A methionine on a helix of the YciI family protein from Planomicrobium okeanokoites lay at the centre of this binding site, with four side chains of the starting nanobody gathered around it. Every structure and binding outcome here came from computed predictions, not measurements.

Target sequence: MKYLCLGYYNKEKMDALPTEEVEGIMLECQTHIKNLYSSSNVLMDVGISQEVHRLKRVNGEIQTESGMPNQLEKVIGSAFILEAENMDKAIQIASLHPTVQVKRGEQLGWEIEIFAIDSFDLKE

Starting nanobody: EVQLVESGGGLVQAGESLRLSCAASGSIISGFLIGWYRQPPGKQREGVAAIIGYDKIRYAESVKGRFAISKANAKNTVYLQMNSLRPEDTAVYYCKVWERYQFYWGQGTQVTVSS

Modelled complex:
Amino acid sequence: MKYLCLGYYNKEKMDALPTEEVEGIMLECQTHIKNLYSSSNVLMDVGISQEVHRLKRVNGEIQTESGMPNQLEKVIGSAFILEAENMDKAIQIASLHPTVQVKRGEQLGWEIEIFAIDSFDLKE
Amino acid sequence: EVQLVESGGGLVQAGESLRLSCAASGSIISGFLIGWYRQPPGKQREGVAAIIGYDKIRYAESVKGRFAISKANAKNTVYLQMNSLRPEDTAVYYCKVWERYQFYWGQGTQVTVSS
Repeated sequence: MKYLCLGYYNKEKMDALPTEEVEGIMLECQTHIKNLYSSSNVLMDVGISQEVHRLKRVNGEIQTESGMPNQLEKVIGSAFILEAENMDKAIQIASLHPTVQVKRGEQLGWEIEIFAIDSFDLKE
Repeated sequence: EVQLVESGGGLVQAGESLRLSCAASGSIISGFLIGWYRQPPGKQREGVAAIIGYDKIRYAESVKGRFAISKANAKNTVYLQMNSLRPEDTAVYYCKVWERYQFYWGQGTQVTVSS
């Protein structure tokens, strides 16, 4: 079964960090991401830009806007897909991710949400 | 692999301006940290300006008000506008990005400011 994992952070708390601390945290993430990748359960890991383009229907028309995320307390920082036997196993694998392994993340609003994927269809 | 190429350095007189460019290839510049660093003659490399968290801008105190960092995502390029240059700004300038769980550095561009 496949699971979508979304990693989040608090933007205000991350923005408050000195540059040197951010660099140190990023180096720490390198070790943990290697551990996760060595498990061979990661099917996809997606890097994303934080400029958001939004489309919604307003008064019968599709409207677009762009900018920063609407929710600054919980911003997507990572997204990856796992292959696992069940949710318990998916949680165990996702626990290797830097988002929950880097202790400093506790003060920075780091967390992972895990969703079972109901349908997975690769076009062509 | 991500590759960074700085350009726009040169020899200028005090009070003049230069604009440095850092063009990326091999990936889009979307990292959590993008910055400019410099190494003055005989000194250690020091931070100059950074964009952190995709939009938070930080400057070293010595350049605040004179330098401006920006990025053009459509051109995959980061800029450093350097105004009111001083002889103390003489250094090799490097760009640095965080991408794909790694830090990448450019090879540097020389800026020399004569009085």

Numbering runs sequentially along each chain, without an antibody scheme. The methionine was target M26, and its binder partners were F32 and L33 in the CDR1 loop and W98 and F103 in CDR3. Nearby, target E23 formed a salt bridge with binder K96, while CDR2 reached target K11, D15 and Q50. A script chose the edits and applied them to the best design so far, and they were carried forward only when predicted binding improved.

## Variant 1: S30A

When the binder took on S30A, the predicted result was essentially no change in binding. This CDR1 serine had only grazed target S49, and alanine made no lasting contact, so the hydroxyl apparently contributed little.

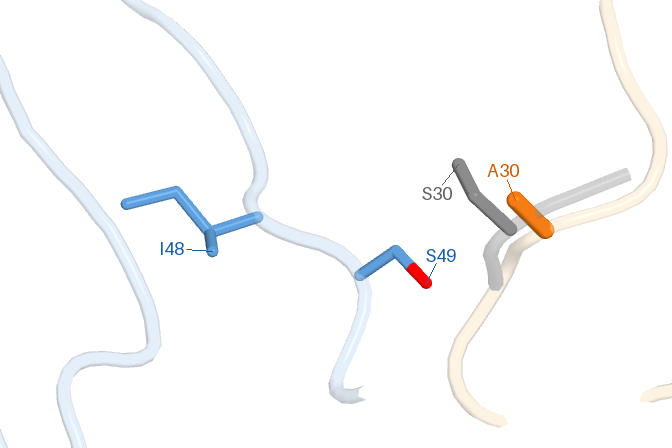
Binder edit S30A, with the old side chain in gray, the new one in orange, and target I48 and S49 in blue. Throughout, dashed lines are the polar contacts of just the one model drawn; some don't hold up in repeat predictions, and the text doesn't count them.

## Variant 2: S30R, F32Y, Q102E

S30R, F32Y and Q102E, applied together, yielded a tighter predicted binder, which became the best design so far. In CDR1, the long arginine reached target E51 to form a salt bridge, and Y32 kept an aromatic ring against target M14, V22 and M26, though no longer Y9. In CDR3, E102 turned a glancing contact with target Q30 into a hydrogen bond. The new polar contacts plausibly helped, but no edit was tested alone.

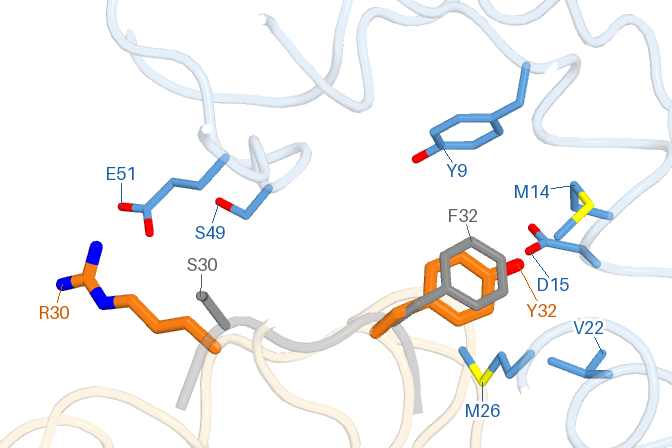
F32Y and S30R, with target M14, V22, M26 and E51.

## Variant 3: L33F, K56R, R100N

For the L33F, K56R and R100N variant, the computed strength of binding held about steady. The larger F33 kept target E23 and M26 and added T19, R56 lay against target D15 as the lysine had, and binder position 100 remained without a stable partner. The main interactions survived, and the edits were not kept.

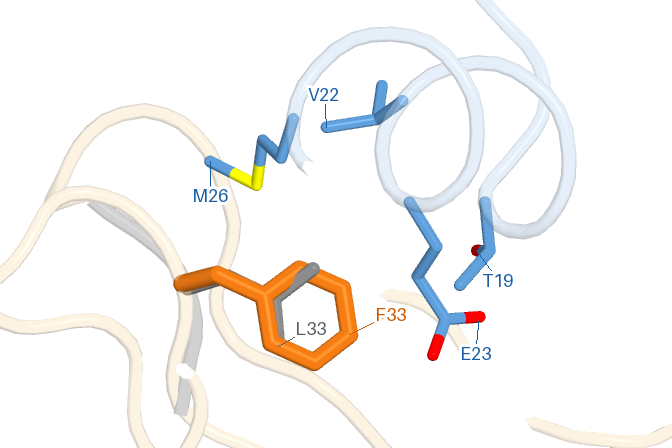
L33F, with target T19, V22, E23 and M26.

## Variant 4: R58L, W98F, Y101Q

Assessed against the target, the R58L, W98F and Y101Q variant was predicted to bind far less strongly than the best design so far. In CDR2, R58 had hydrogen-bonded to target T19 and the backbone of D15 and L17, which a leucine side chain cannot do. Binder Q101 lost the tyrosine's hydrogen bond to target H97, while F98 retained the tryptophan's partners. Either polar loss could have mattered.

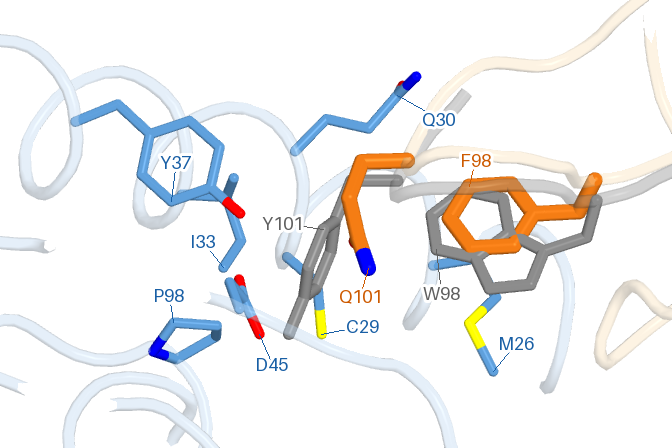
Y101Q and W98F, with target M26, Q30 and I33.

## Variant 5: K96R, W98L, F103Y

Following K96R, W98L and F103Y, all in CDR3, the target was predicted to be bound less well. Arginine preserved the salt bridge to target E23, but the smaller L98 lost target Q30. Binder Y103 hydrogen-bonded to the E23 backbone and stopped covering M26. Thinner packing along this target helix was a likely cost.

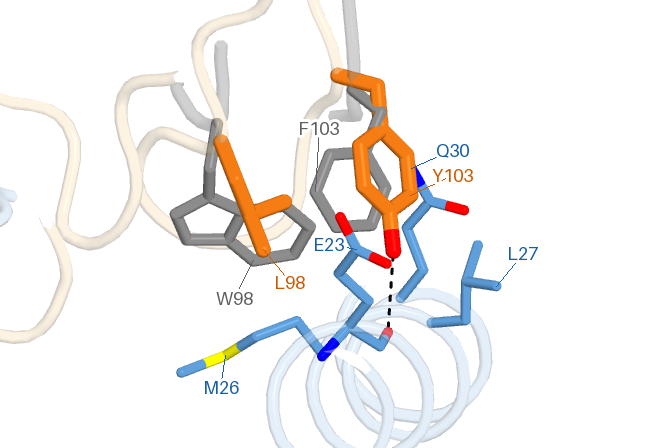
F103Y and W98L, with target E23, M26, L27 and Q30.

## Variant 6: Y101V

Edited by Y101V alone, the binder was expected to hold the target much less strongly. Valine kept the backbone hydrogen bond to target Q30 and still touched I33, but lost the hydrogen bond to H97. Binder W98 also slipped off target Q30. A new salt bridge from binder E102 to target K34 did not compensate, suggesting that the tyrosine's reach, its hydroxyl or both mattered.

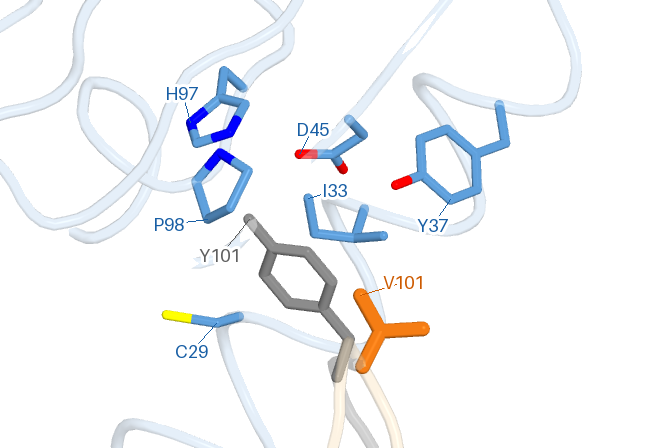
Y101V, with target C29, I33, H97 and P98.

## Variant 7: I52R, K56A, F103W

Taking on I52R, K56A and F103W left predicted binding about where it was. In CDR2, R52 exchanged packing against target T19 and V22 for hydrogen bonds to the backbone of D15 and L17, and A56 still touched target D15. Binder W103 stayed on target E23 and M26 but lost L27. Gains and losses may have cancelled.

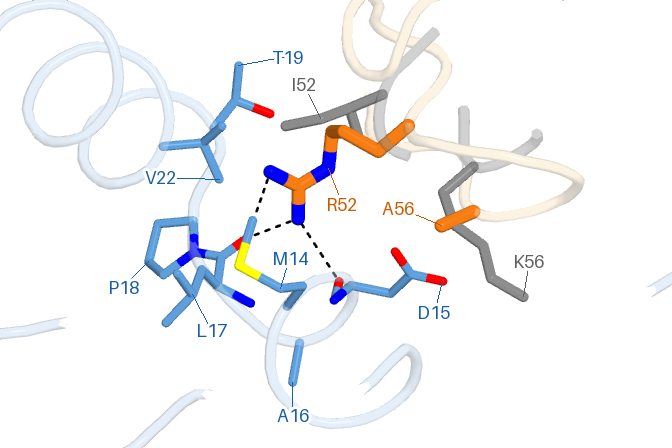
I52R and K56A, with target D15, L17, T19 and V22.

## Variant 8: I52L

I52L, applied alone, yielded a binder predicted to be about equivalent to the best design so far. Leucine, the same size but differently branched, kept target V22 and lost T19. Either hydrophobic shape seemed acceptable, and isoleucine stayed.

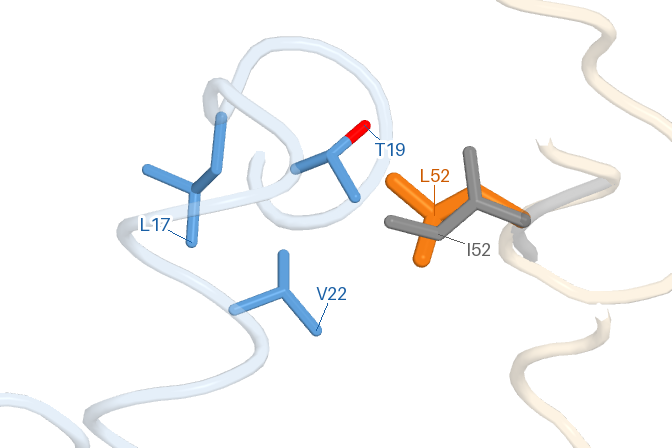
I52L, with target L17, T19 and V22.

## Variant 9: F103Y

For the F103Y variant, the modelled strength of binding shrank. Phenylalanine had rested against target E23, M26 and L27, whereas tyrosine kept only L27. The added hydroxyl probably shifted the ring away from the methionine, whose flexible, nonpolar side chain packs well against aromatic rings.

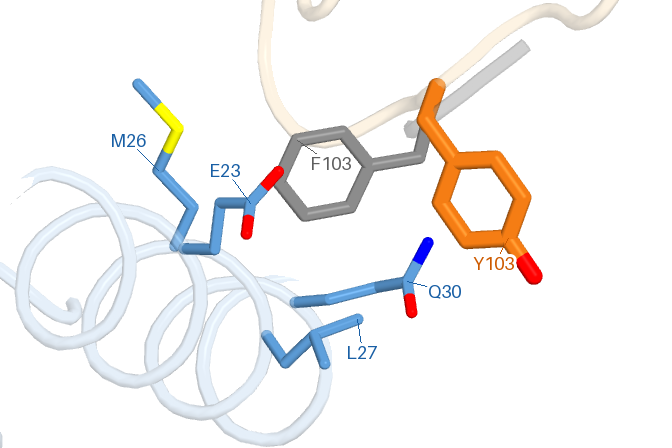
F103Y, with target E23, M26, L27 and Q30.

## Variant 10: K96E

On assessment, the K96E variant was predicted to bind less strongly than the best design so far. The edit replaced a salt bridge to target E23 with two neighbouring negative charges. Repulsion was the likely cause, and nearby packing suffered too, as binder L33 lost target M26 and binder W98 lost target Q30.

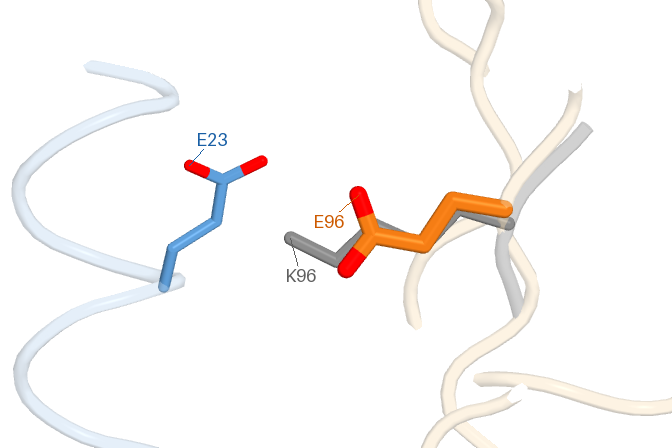
K96E, with target E23.

## Variant 11: Y32V, A50T, G53S

After Y32V, A50T and G53S, computed binding was worse. Valine only brushed target M26, where the tyrosine had spanned M14, V22 and M26. In CDR2, T50 remained peripheral, S53 lost the glycine's backbone hydrogen bond to target Q50, and D55 lost its salt bridge to target K11. Both the missing ring and a disturbed loop could have contributed.

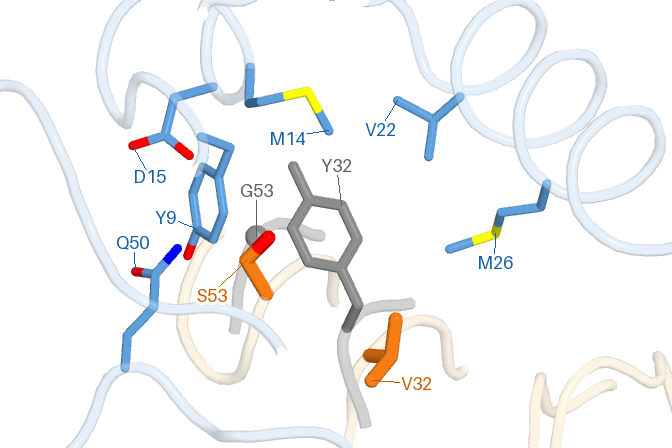
Y32V and G53S, with target M14, V22, M26 and Q50.

## Variant 12: Y32T

With the single edit Y32T, the binder was predicted to bind far less strongly. Threonine reached target M26 but not M14 or V22, and binder G53 and Y54 lost their hydrogen bonds to target Q50 and I48. The aromatic ring seemed both to fill a hydrophobic patch and to help seat CDR2.

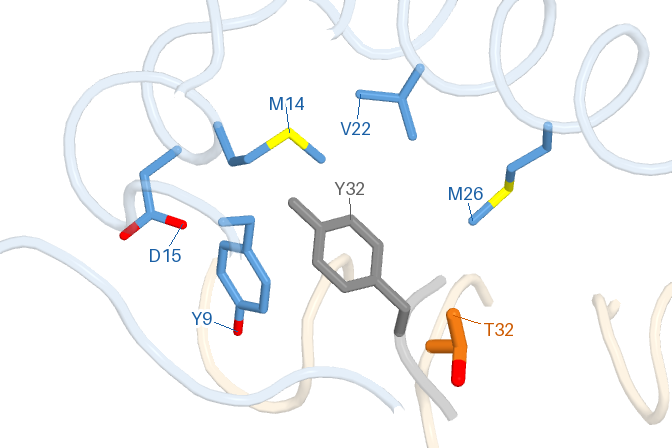
Y32T, with target Y9, M14, V22 and M26.

## Variant 13: Y54R, Y101F, F103Y

When the binder took on Y54R, Y101F and F103Y, the result was a predicted loss of binding. Binder R54 gave up a hydrogen bond to the backbone of target I48. Binder F101 packed broadly along the helix but had no hydroxyl for target H97, and Y103 again held only target L27. Since F103Y was unfavorable alone, the other edits' effects remained uncertain.

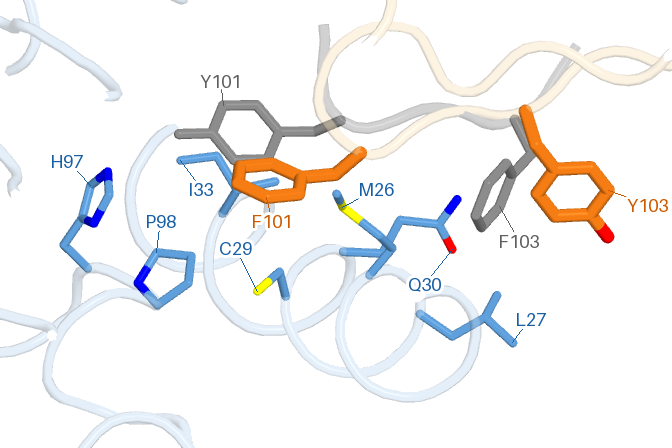
Y101F and F103Y, with target M26, L27, I33 and H97.

## Variant 14: Y54H, Y101W, F103H

Y54H, Y101W and F103H together yielded a looser binder in the prediction. The large W101 packed from target C29 and I33 across to H97 and P98, and hydrogen-bonded to target Y37 and D45. However, binder H54 had no stable contact and H103 left target M26. Those losses may have outweighed anything the tryptophan offered.

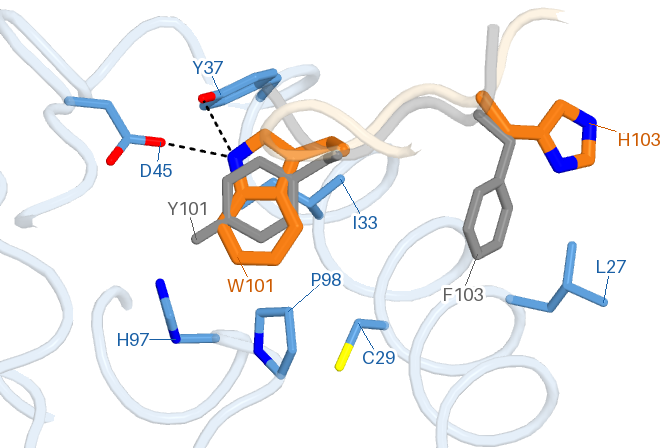
Y101W and F103H, with target L27, I33, Y37, D45 and H97.

## Variant 15: L33S, W98Y, F103R

For the L33S, W98Y and F103R variant, predicted binding strength fell sharply. All three original side chains had touched target M26, and each replacement was more polar. The complex could not be modelled reliably, so loss of that hydrophobic cover was only a plausible explanation.

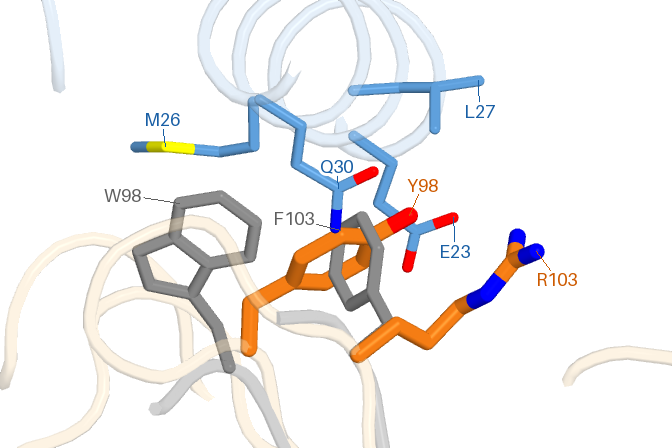
F103R and W98Y, with target E23, M26, L27 and Q30.

## Variant 16: R58K

Assessed against the target, the R58K variant was predicted to bind more strongly, and it became the best design so far. Lysine kept the hydrogen bonds to the backbone of target D15 and L17 and dropped the one to T19. Its compact charged tip may have suited those carbonyls at the end of a helix, but the contacts did not clearly explain the gain.

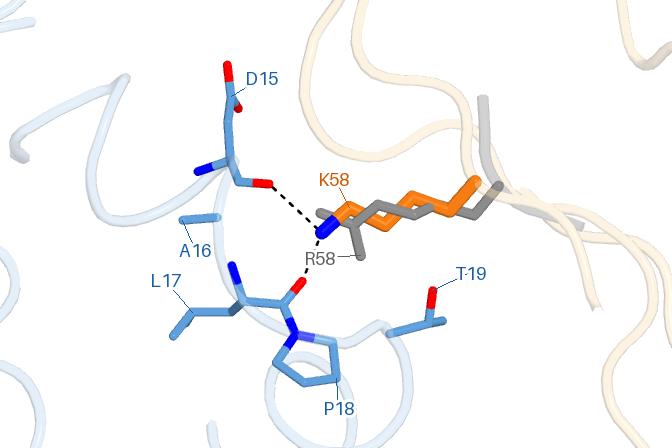
R58K, with target D15, L17 and T19.

## Variant 17: L33S, Y54L, D55E

Following L33S, Y54L and D55E, the target was expected to be bound far less well. Previously, binder L33 had covered target E23 and M26, Y54 had leaned on target Q50, and D55 had paired with target K11. No trustworthy arrangement emerged for the variant. L33S also appeared in variant 15, which made it a suspect, though it was never isolated.

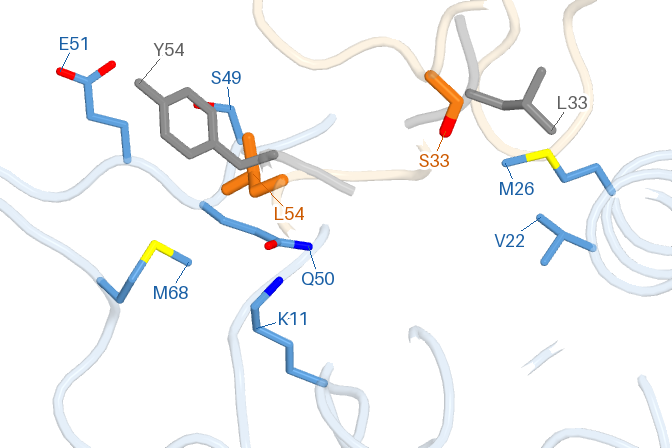
Y54L and L33S laid onto the earlier design's pose, with target V22, M26 and Q50.

## Variant 18: D55Y, K58Y, E102T

Edited by D55Y, K58Y and E102T, the binder was modelled as binding much less strongly. Binder Y55 hydrogen-bonded to target K11 and D15 but gave up the salt bridge. Binder Y58 lay against target T19 without the lysine's bonds to the backbone, and T102 lost the hydrogen bond to target Q30. New packing apparently could not replace what the charged side chains had supplied.

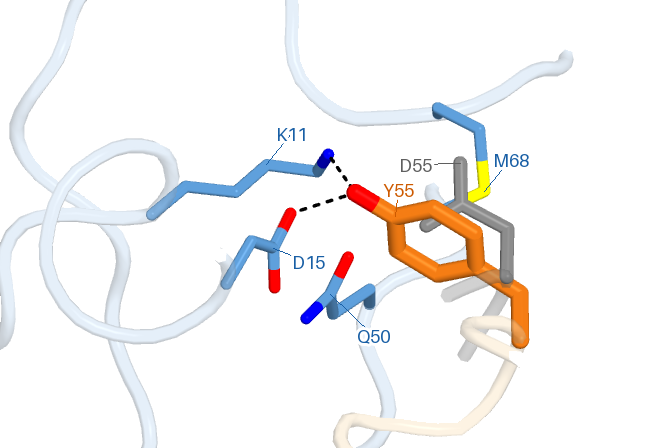
D55Y, with target K11, D15, Q50 and M68.

## Variant 19: R30N, I52L, E99W

Taking on R30N, I52L and E99W improved predicted binding, and the edits were kept. Binder R30 had by then lost its salt bridge, and N30 merely grazed target S49. Binder position 52 touched the target only lightly before and after, and position 99 had no lasting contact in either form. Binder W98 regained target Q30, hinting at an indirect effect, but the edited residues' contacts did not explain the result.

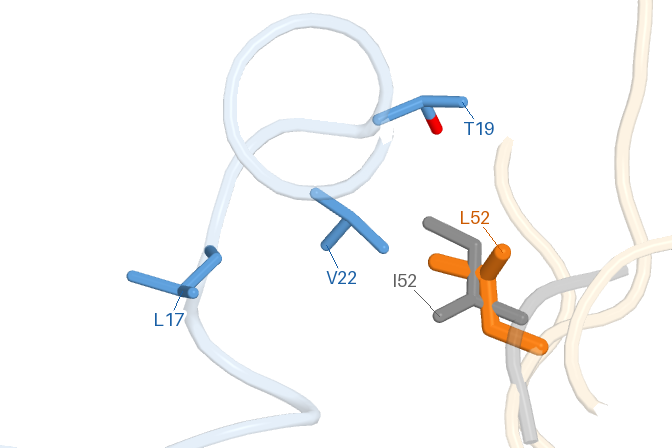
I52L, with target L17, T19 and V22.

## What the predictions favor

Variant 19 was the best design overall, predicted to bind far better than the start. It carried S30N, F32Y, I52L, R58K, E99W and Q102E.

Final nanobody: EVQLVESGGGLVQAGESLRLSCAASGSIINGYLIGWYRQPPGKQREGVAAILGYDKIKYAESVKGRFAISKANAKNTVYLQMNSLRPEDTAVYYCKVWWRYEFYWGQGTQVTVSS

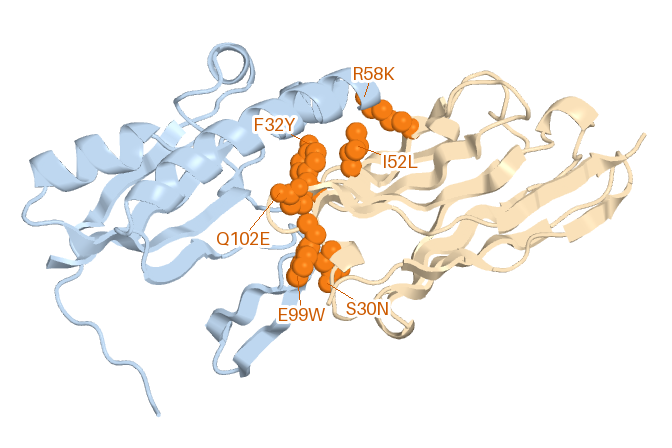
The final complex, with the target in pale blue, the binder in pale orange, and side chains that differ from the start as orange spheres.

The predictions favor a hydrophobic collar around target M26, made of an aromatic ring at binder position 32, a leucine or similar nonpolar residue at 33, tryptophan at 98 and phenylalanine at 103. Farther along the helix, they favor tyrosine at binder position 101, long enough to reach past target I33 toward H97.

Around that core, they favor matched polar partners: a positive charge at binder position 96 for target E23, and lysine at 58 for the backbone of target D15 and L17. Binder D55 facing target K11 and binder E102 facing target Q30 fit this pattern, though neither was tested alone. Binder positions 30, 52 and 56 appear more forgiving.

The changes to avoid, on these predictions, are small side chains at binder positions 32 and 101, a negative charge at 96, and even one added hydroxyl at 103. Combined edits also caution against serine at 33 and uncharged residues at 58.